A cysteine in a surface loop marks this site on the target, an L,D-transpeptidase from Pseudonocardiaceae. Around it lie histidines, aromatic side chains and acidic patches. The binder is a 67-residue minibinder with three helices and a C-terminal tail. Every structure and outcome here is a computational prediction, and nothing has been measured.

Target sequence: MRVLLVLAAVLAASACGQTQAASPSVSGAPSVSPSPEALLPQPAPPRAPVNPCEIANGACVRLSTSESWLISNGAVSYGPVTSAFGMAGYETPTGRFQVLRKVRDEISYDFDNTPIPYAVYFTDYGIAFHQGDVAPASSHGCVHLAEDAAARFFDTLQPGAEVQILA

Starting binder: MPYYAFTPADRAIVERDYRLALRLGLPEYAEALAAARDTPAVHPVFRGFYREAFRRYPEEARHLSFV

A model of the two together, with the target as the first chain:
């Protein structure tokens, strides 16, 4: 249902134009100095982790501390991560190696068809990084990594990448 | 030399590799496994066997690995 009712009340009051005489323009804003934050001591960046190995790119393992790293351009790019290695009688070899091949869903036939996911082989006799139990003395020679570390090693390492295993 | 004492599971692994070495036509490794079983000398025999099996029969040996 329509019902109009208008009530306009416009009250305009007062344009008075007065031109003020131009004052001389004073540019009173000095060029500001550099930000005060730039003059304060900056916190030191975190120290990069020290590469324990001699390799510039690849995987570094230290058996004495049960630790592994990925190395890129001479610096630690990932790790340390806890790792496990061969028990007495099944010693993980020390020295310099290269990644030979990778198998994402590997099975060890010789060890009762044991699943060894994310296998990264670095010997021509069946020693690899893979996902496994990282408890001490849990390996028959391979380097065990927890799942997320094993996947990271698998995705990062390519055939020909260096592997250095320290005592 | 301290070595891990061979368990029934470890002996079963040596016996399995003995049979595999014969099946692959590598009787020298089968004999070496049998001679070195129950001793630490079996470890270099495993490594030698796996290396030769990979070299000669890469498809048959592709899943030979330690754990």
């Amino acid at each position: 249902m329509r019902v109009l009712l208008v009530l306009a009340a416009v009250l305009a009051a007062s344009a008075c134009g007065q031109t003020q005489a131009a004052s001389p323009s004073v540019s009173g804003a000095p060029s500001v100095s550099p930000s005060p934050e730039a003059l304060l001591p900056q916190p030191a960046p975190p120290r990069a982790p020290v590469n324990p190995c001699e390799i510039a790119n690849g995987a570094c393992v230290r058996l004495s501390t049960s630790e592994s790293w990925l190395i890129s351009n001479g610096a630690v790019s990932y790790g340390p991560v806890t790792s496990a290695f061969g028990m007495a009688g099944y010693e993980t070899p020390t020295g310099r190696f290269q990644v030979l091949r990778k198998v994402r869903d590997e099975i060890s036939y010789d060890f009762d068809n044991t699943p060894i996911p994310y296998a990264v082989y670095f010997t021509d006799y069946g020693i690899a990084f893979h996902q496994g139990d990282v408890a001490p003395a849990s390996s028959h020679g391979c380097v065990h990594l927890a799942e997320d570390a094993a996947a990271r090693f698998f995705d990062t390492l390519q055939p020909g990448a260096e592997v250095q295993i320290l005592a | 030399m301290p070595y891990y004492a061979f368990t029934p599971a470890d002996r079963a692994i040596v016996e399995r590799d003995y049979r595999l070495a014969l099946r692959l036509g590598l009787p020298e490794y089968a004999e070496a496994l049998a001679a070195a079983r129950d001793t630490p000398a079996v470890h270099p025999v495993f490594r030698g066997f796996y290396r030769e099996a990979f070299r000669r029969y890469p498809e048959e040996a592709r899943h030979l690995s330690f754990v």

Each mutant is made from, and compared with, the best design so far, called the parent. Mutations are always in the binder.

## Mutant 1

Q: To begin with a basic question, what does leucine in place of Phe66 do to affinity?

A: It reduces predicted affinity. In the binder's tail, Phe66 rests against target Tyr90, Phe111, Tyr125, Ile127 and His140, and its backbone hydrogen-bonds to target Gly126. With leucine, no reliable binding pose emerges. The smaller, nonaromatic side chain may fill this ring-lined spot poorly. The parent stays.

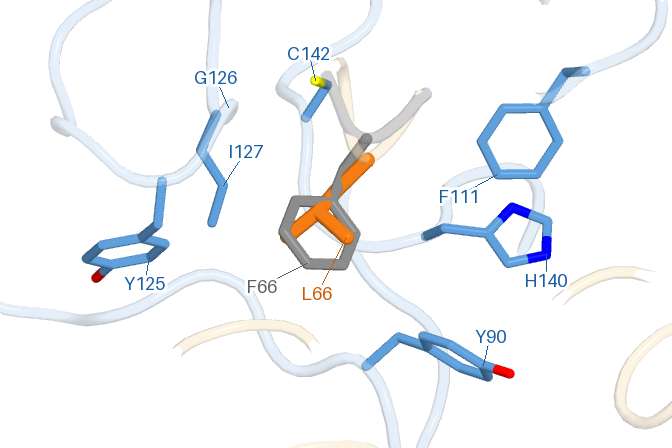
Leucine (orange) in place of Phe66 (gray), with target residues including Tyr90, Phe111 and His140 in blue. Only one of the repeated predictions is pictured each time, with dashes for its possible hydrogen bonds; the description keeps to bonds found in a majority of the models.

## Mutant 2

Q: Do isoleucine in place of Arg47, asparagine in place of His63 and leucine in place of Phe66 together damage, preserve or improve binding?

A: Predicted binding suffers. In the parent, Arg47 of the third helix touches target Tyr125 and hydrogen-bonds to the target's Glu91 backbone, while His63 in the tail bonds to target Glu106 and Tyr109. The mutant has no dependable pose. Leu66 alone already has that effect, so the other mutations cannot be judged. None is kept.

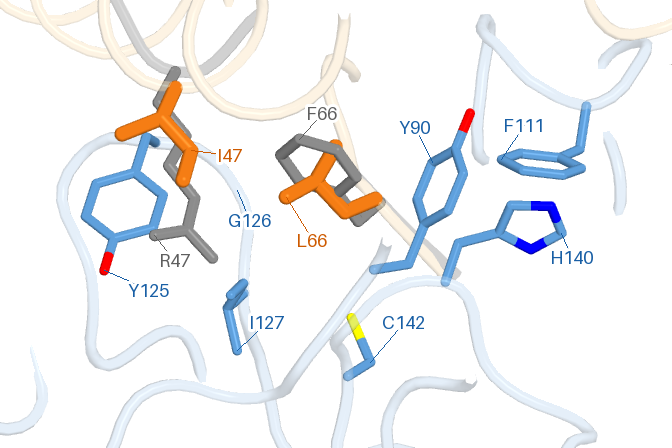
Leucine in place of Phe66 and isoleucine in place of Arg47, with target Tyr90, Tyr125 and His140.

## Mutant 3

Q: How would binding shift if the binder took on methionine in place of Phe54?

A: Predicted binding barely shifts. This third-helix position exchanges contact with target Arg101 for contact with target Tyr125, suggesting that it does not need a ring. The parent stays.

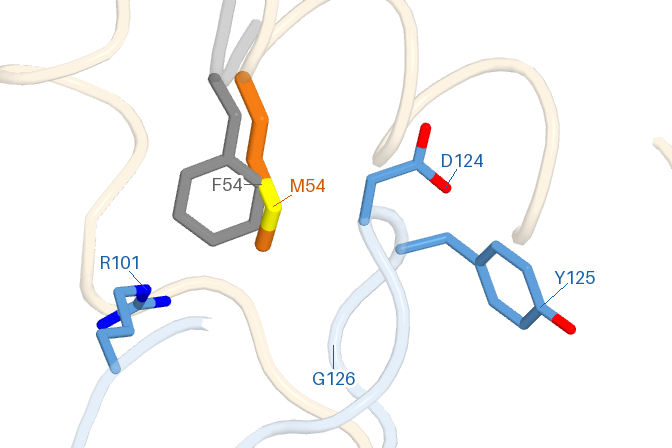
Methionine in place of Phe54, with target Arg101 and Tyr125.

## Mutant 4

Q: Should I expect valine in place of Ile13 to leave binding intact, or change it?

A: Expect a change for the better. Ile13, in the first helix, lies against target Phe111. Valine keeps that contact and also meets target Asp110, perhaps because a shorter side chain lets the helix settle closer. Val13 is carried forward.

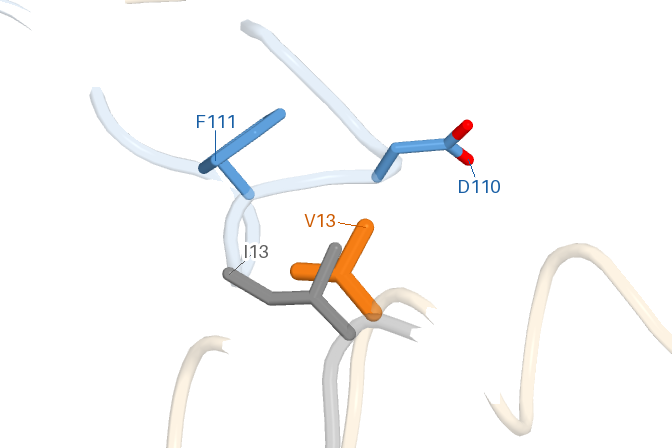
Valine in place of Ile13, with target Asp110 and Phe111.

## Mutant 5

Q: Would leucine in place of Phe66 make this new parent better?

A: Probably not; predicted binding is worse. Leucine holds on to target Gly126 and Ile127 but loses target Tyr90, Phe111, Tyr125 and His140. Binder Ser65 also loses its hydrogen bonds to target Ser108, and binder Phe46 leaves target Tyr90. The ring seems to help seat its neighbors. Phe66 stays.

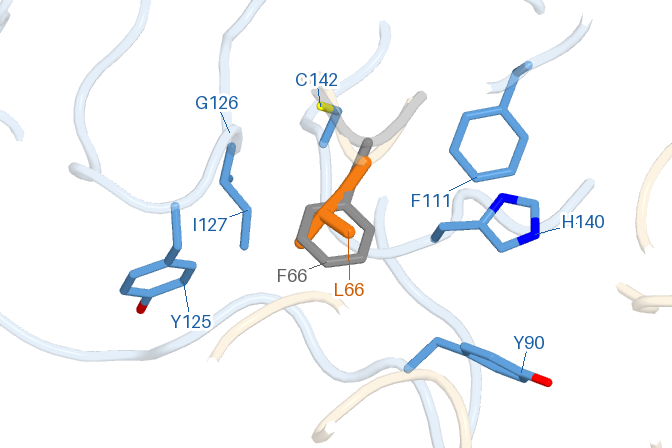
Leucine in place of Phe66, with target Tyr125, Gly126 and Ile127.

## Mutant 6

Q: What do arginine in place of Pro2, aspartate in place of Gly48 and leucine in place of Phe54 do to affinity?

A: They raise predicted affinity. Positions 2 and 48 have no lasting target contact before or after. Leu54 moves from target Arg101 to Tyr125, and binder Asp10 gains a hydrogen bond to target Tyr90. Methionine makes the same move at position 54 without benefit, and no single mutation can be credited. All three are carried forward.

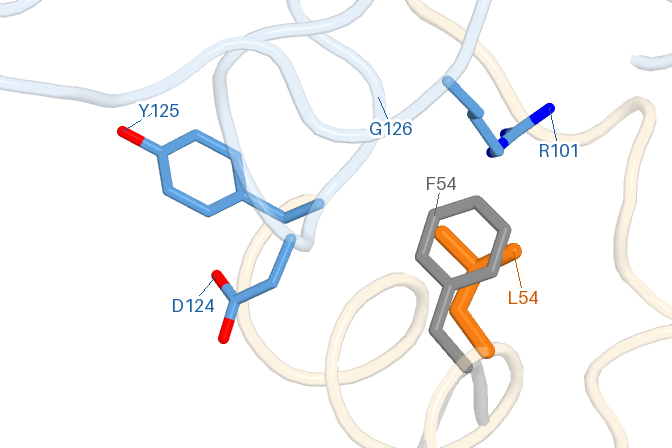
Leucine in place of Phe54, with target Arg101, Asp124 and Tyr125.

## Mutant 7

Q: Does leucine in place of Phe66 now damage, preserve or improve binding?

A: Predicted binding suffers badly. The parent's ring sits among the target's aromatic side chains and Ile127, whereas the mutant cannot be placed with confidence. The newly kept mutations apparently cannot compensate for the ring. The parent stays.

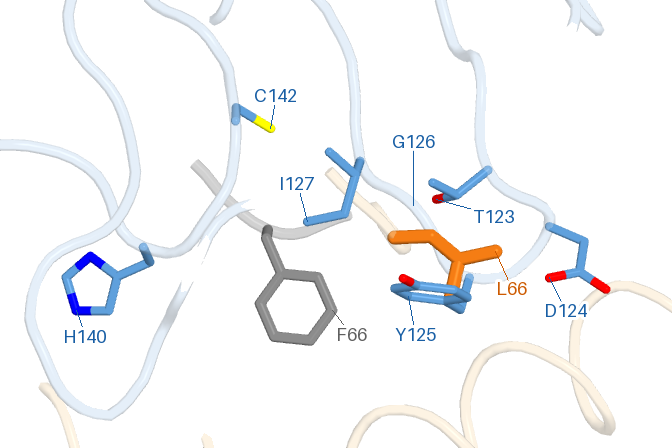
Leucine in place of Phe66, with the mutant laid onto the parent's pose beside target Tyr125, Ile127 and His140.

## Mutant 8

Q: How would binding shift with arginine in place of Tyr3?

A: It is predicted to strengthen. Neither residue in this N-terminal loop keeps steady contact with the target, so the contacts do not explain the gain. Arg3 is carried forward.

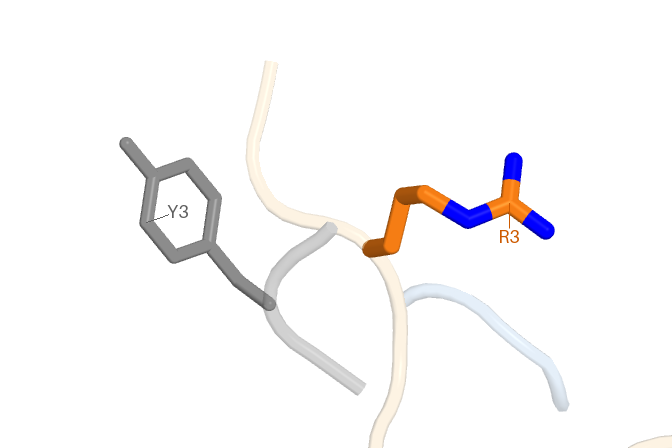
Arginine in place of Tyr3, with no target residue close enough to draw.

## Mutant 9

Q: With Arg3 present, should I expect leucine in place of Phe66 to leave binding intact, or change it?

A: Expect a large change for the worse. Phe66 again lies among target Tyr90, Phe111, Tyr125, Ile127 and His140, and leucine yields no trustworthy pose. Hydrophobic character alone seems insufficient here. The parent stays.

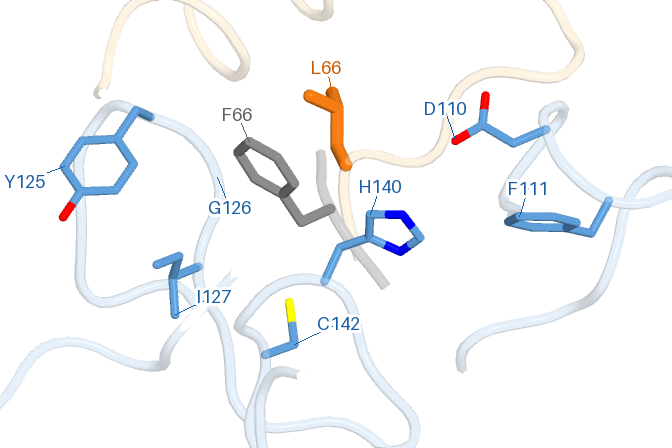
Leucine in place of Phe66, with target Phe111, Tyr125 and His140.

## Mutant 10

Q: Would aspartate in place of Arg2, arginine in place of Tyr4 and glutamate in place of Asp10 make the binder better?

A: Probably not; predicted binding is about the same. The N-terminal loop gives up a faint contact with target Ala88 and its contact with target Gly89. In the first helix, the longer Glu10 lies against target Phe111 instead of bonding to target Tyr90. Binder Arg16 gains a salt bridge to target Asp110, while binder Phe66 leaves target Tyr90. Gains and losses may cancel, and the parent stays.

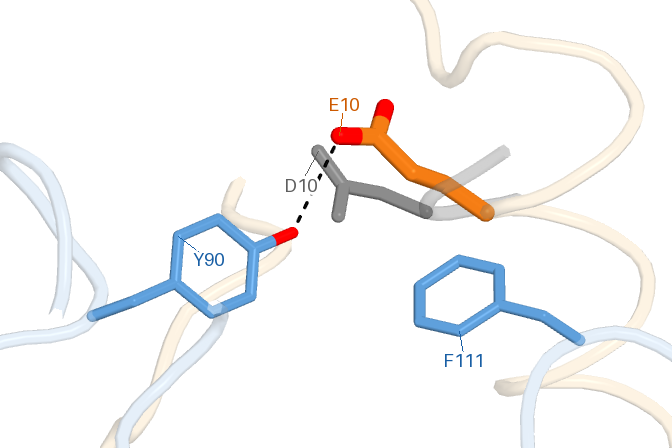
Glutamate in place of Asp10, with target Tyr90 and Phe111.

## Mutant 11

Q: What does alanine in place of Val42 do to affinity?

A: It reduces predicted affinity. Val42, in the third helix, has no steady target contact, and alanine only grazes target Tyr90. Binder Asp10 stops packing against that tyrosine, while binder Val13 picks up target Asp110. These small shifts do not clearly explain the decline. Val42 stays.

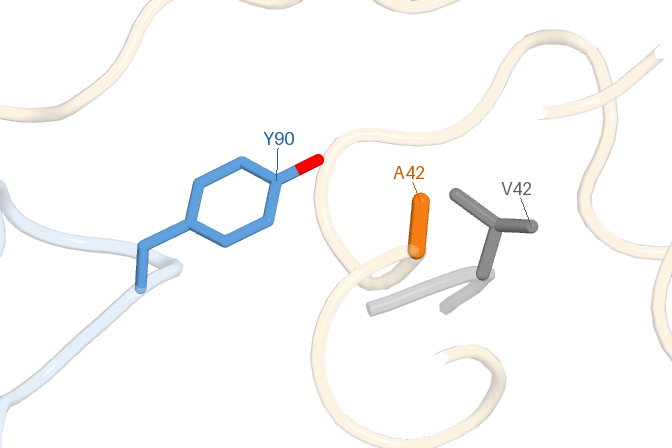
Alanine in place of Val42, with target Tyr90.

## Mutant 12

Q: Do phenylalanine in place of Tyr4, glutamate in place of Arg62 and methionine in place of Phe66 damage, preserve or improve binding?

A: Predicted binding suffers badly. Phe4 extends its contact from target Gly89 to Ala88 and Tyr90, and Glu62 retains the backbone hydrogen bond to target Arg101. Met66 keeps target Gly126 and Ile127 but loses the surrounding aromatic residues, as leucine does. That makes it the likeliest cause, though it is not tested alone. None is kept.

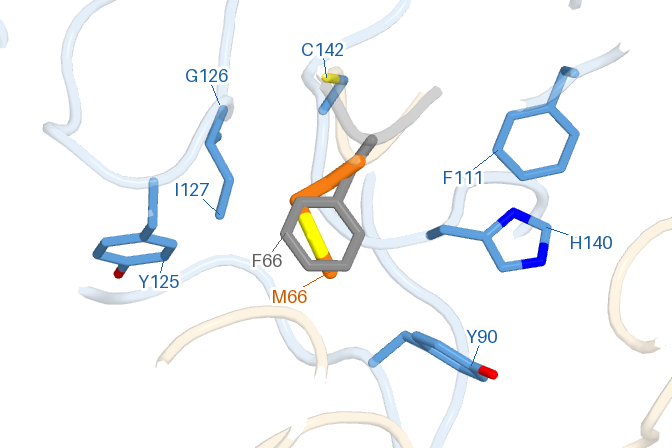
Methionine in place of Phe66, with target Phe111, Tyr125 and Ile127.

## Mutant 13

Q: How would binding shift with valine in place of Asp17?

A: It is predicted to weaken. Asp17, in the first helix, sits near the like-charged target Asp110, which valine only brushes. Removing that repulsion might seem helpful, but binder Asp10 switches from target Tyr90 to His140, and binder Phe66 loses target Phe111. The rearrangement may outweigh any relief. Asp17 stays.

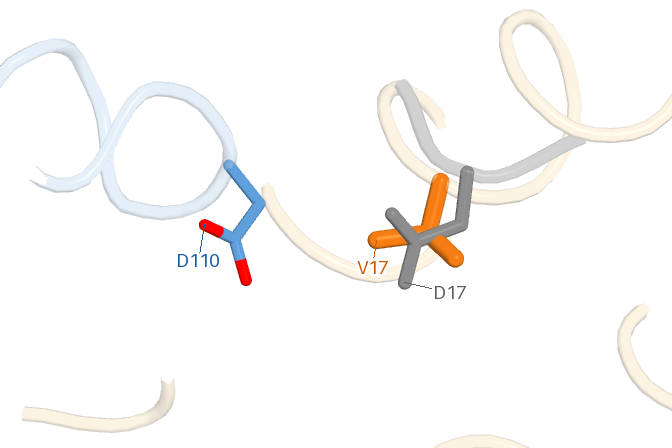
Valine in place of Asp17, with target Asp110.

## Mutant 14

Q: Should I expect lysine in place of Phe46 to leave binding intact, or change it?

A: Expect a change for the better. Phe46, in the third helix, leans on target Tyr90, whereas lysine forms a salt bridge with target Asp110. Binder Ala9 also gains target Phe111, and binder Asp10 bonds to target His140, although binder Arg16 and Tyr50 stop packing against target Asp110. A positive charge plausibly suits this acidic spot. Lys46 is carried forward.

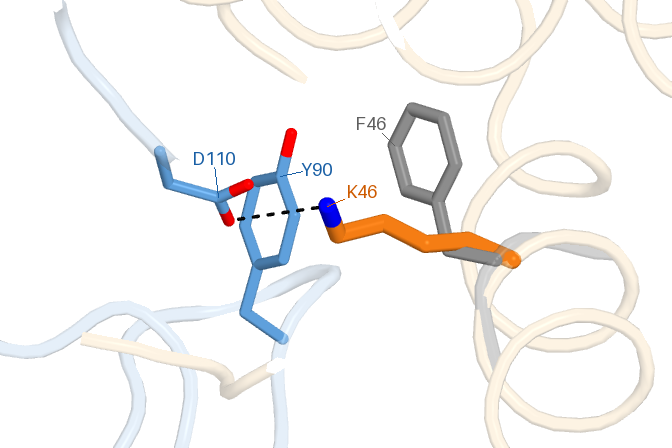
Lysine in place of Phe46, with target Tyr90 and Asp110.

## Mutant 15

Q: Alongside Lys46, would leucine in place of Phe66 make the binder better?

A: Probably not; predicted binding is worse. Leucine keeps target Tyr125, Ile127 and the backbone bond to Gly126, but no longer reaches target His140. Binder Ser65 loses its side-chain bond to target Ser108 and its contact with target Gly126, again suggesting a less well seated tail. Phe66 stays.

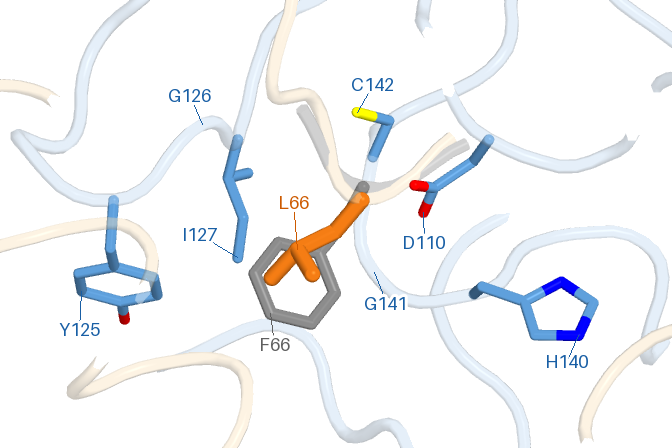
Leucine in place of Phe66, with target Tyr125, Ile127 and His140.

## Mutant 16

Q: In this parent, what does valine in place of Asp17 do to affinity?

A: It leaves predicted affinity about the same. The repulsion with target Asp110 disappears, but so does the salt bridge from binder Lys46. Meanwhile binder Arg16 gains contact with target Asp110 and Asp112, and binder Leu20 with target Tyr109. As before, rearrangement may offset the relief, and the salt bridge appears replaceable. The parent stays.

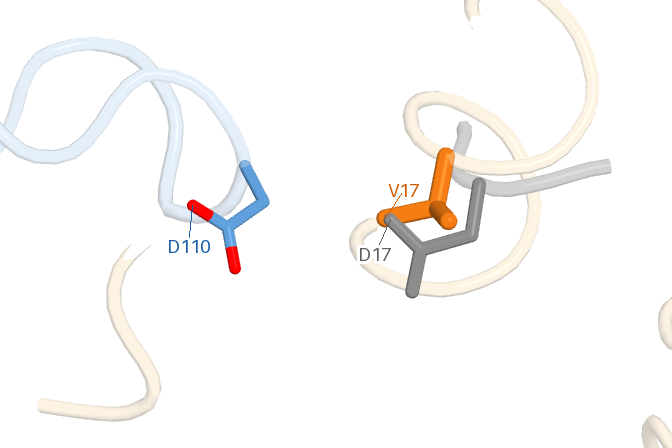
Valine in place of Asp17, with target Asp110.

## Mutant 17

Q: Do glutamine in place of Arg3, asparagine in place of Arg47 and proline in place of Arg51 damage, preserve or improve binding?

A: Predicted binding suffers badly, with no credible pose. In the parent, Arg3 just skims target Ala88, Arg47 and Arg51 lie against target Tyr125, and Arg51 forms a salt bridge with target Asp124. Proline cannot make that bridge and may distort the third helix, but the three effects cannot be separated. None is kept.

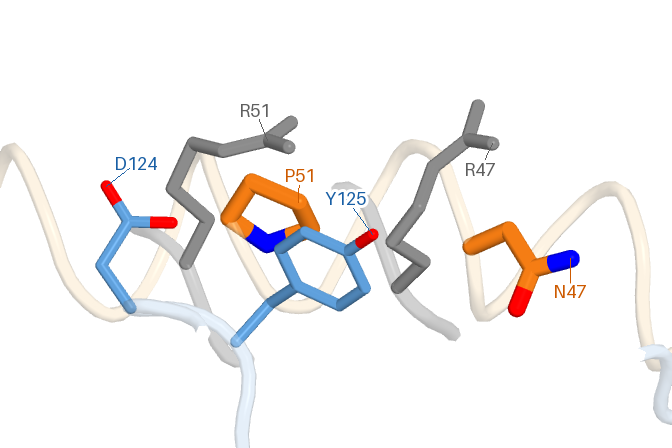
Proline in place of Arg51 and asparagine in place of Arg47, with target Asp124 and Tyr125.

## Mutant 18

Q: How would binding shift with arginine in place of Pro27?

A: Predicted binding hardly shifts. This second-helix position has no steady target contact with either residue. Binder Phe66 loses touch with target His140 at no evident cost, so that contact alone is unlikely to explain the ring's value. The parent stays.

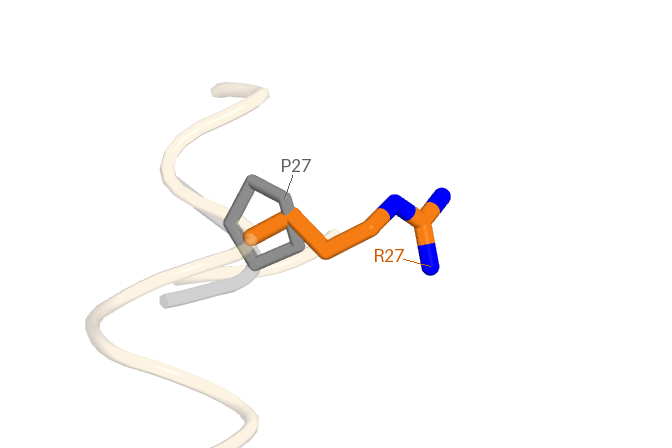
Arginine in place of Pro27, with no target residue close enough to draw.

## Mutant 19

Q: With Lys46 present, should I expect alanine in place of Val42 to leave binding intact, or change it?

A: Expect it to stay roughly intact. Neither residue holds a contact with the target. The earlier penalty does not recur, so it may depend on the surrounding binder residues. The parent stays.

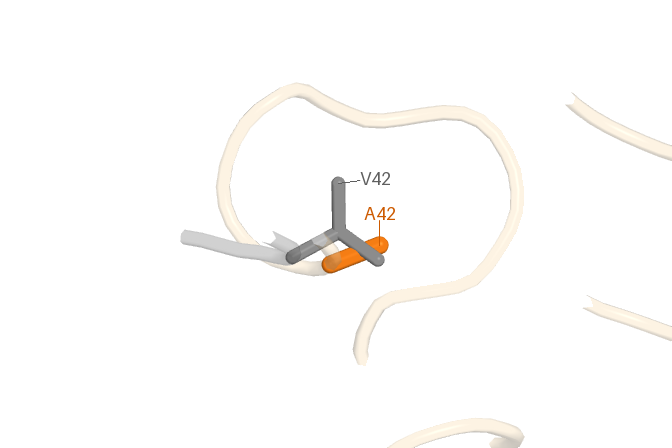
Alanine in place of Val42, with no target residue close enough to draw.

## The best design

Mutant 14 is the best overall, with a confidently modelled interface and far better predicted binding than the start. It carries Arg2, Arg3, Val13, Lys46, Asp48 and Leu54.

Final binder: MRRYAFTPADRAVVERDYRLALRLGLPEYAEALAAARDTPAVHPVKRDFYREALRRYPEEARHLSFV

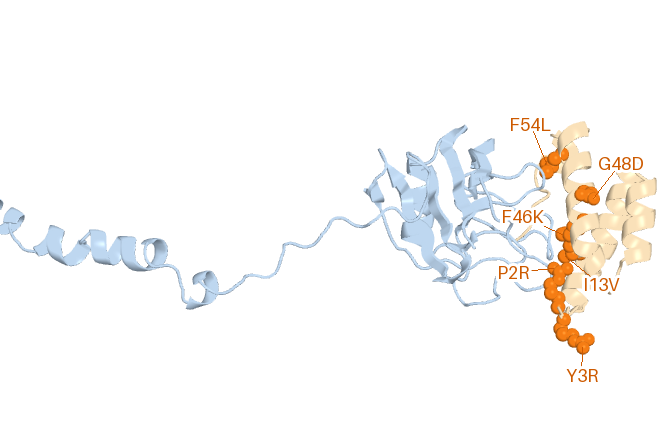
The final complex, with the target in pale blue, the binder in pale orange and the side chains that differ from the start as orange spheres.

## What this target wants

The predictions most consistently favor phenylalanine at binder position 66, against target Tyr125, Ile127 and His140. The tail around it supplies hydrogen bonds: His63 to target Glu106 and Tyr109, Ser65 to target Ser108, and the Val67 backbone to target Ser139, His140 and Gly141. These neighbors are not tested individually.

On the helices, the predictions favor a compact hydrophobic valine at 13 against target Phe111, and a positive lysine at 46 near target Asp110. Binder Arg47, Tyr50, Arg51 and Leu54 cover target Tyr125, with Arg51 pairing with target Asp124, and position 54 accepts nonaromatic hydrophobic side chains. Arginine at 3 is favored for reasons the contacts do not reveal.

The predictions argue against leucine, and probably methionine, at 66, and against giving up the third helix's arginines, especially for proline, though that evidence comes from combined mutations. Valine at 17 and alanine at 42 are neutral at best, so even removing an apparent charge clash need not improve predicted binding.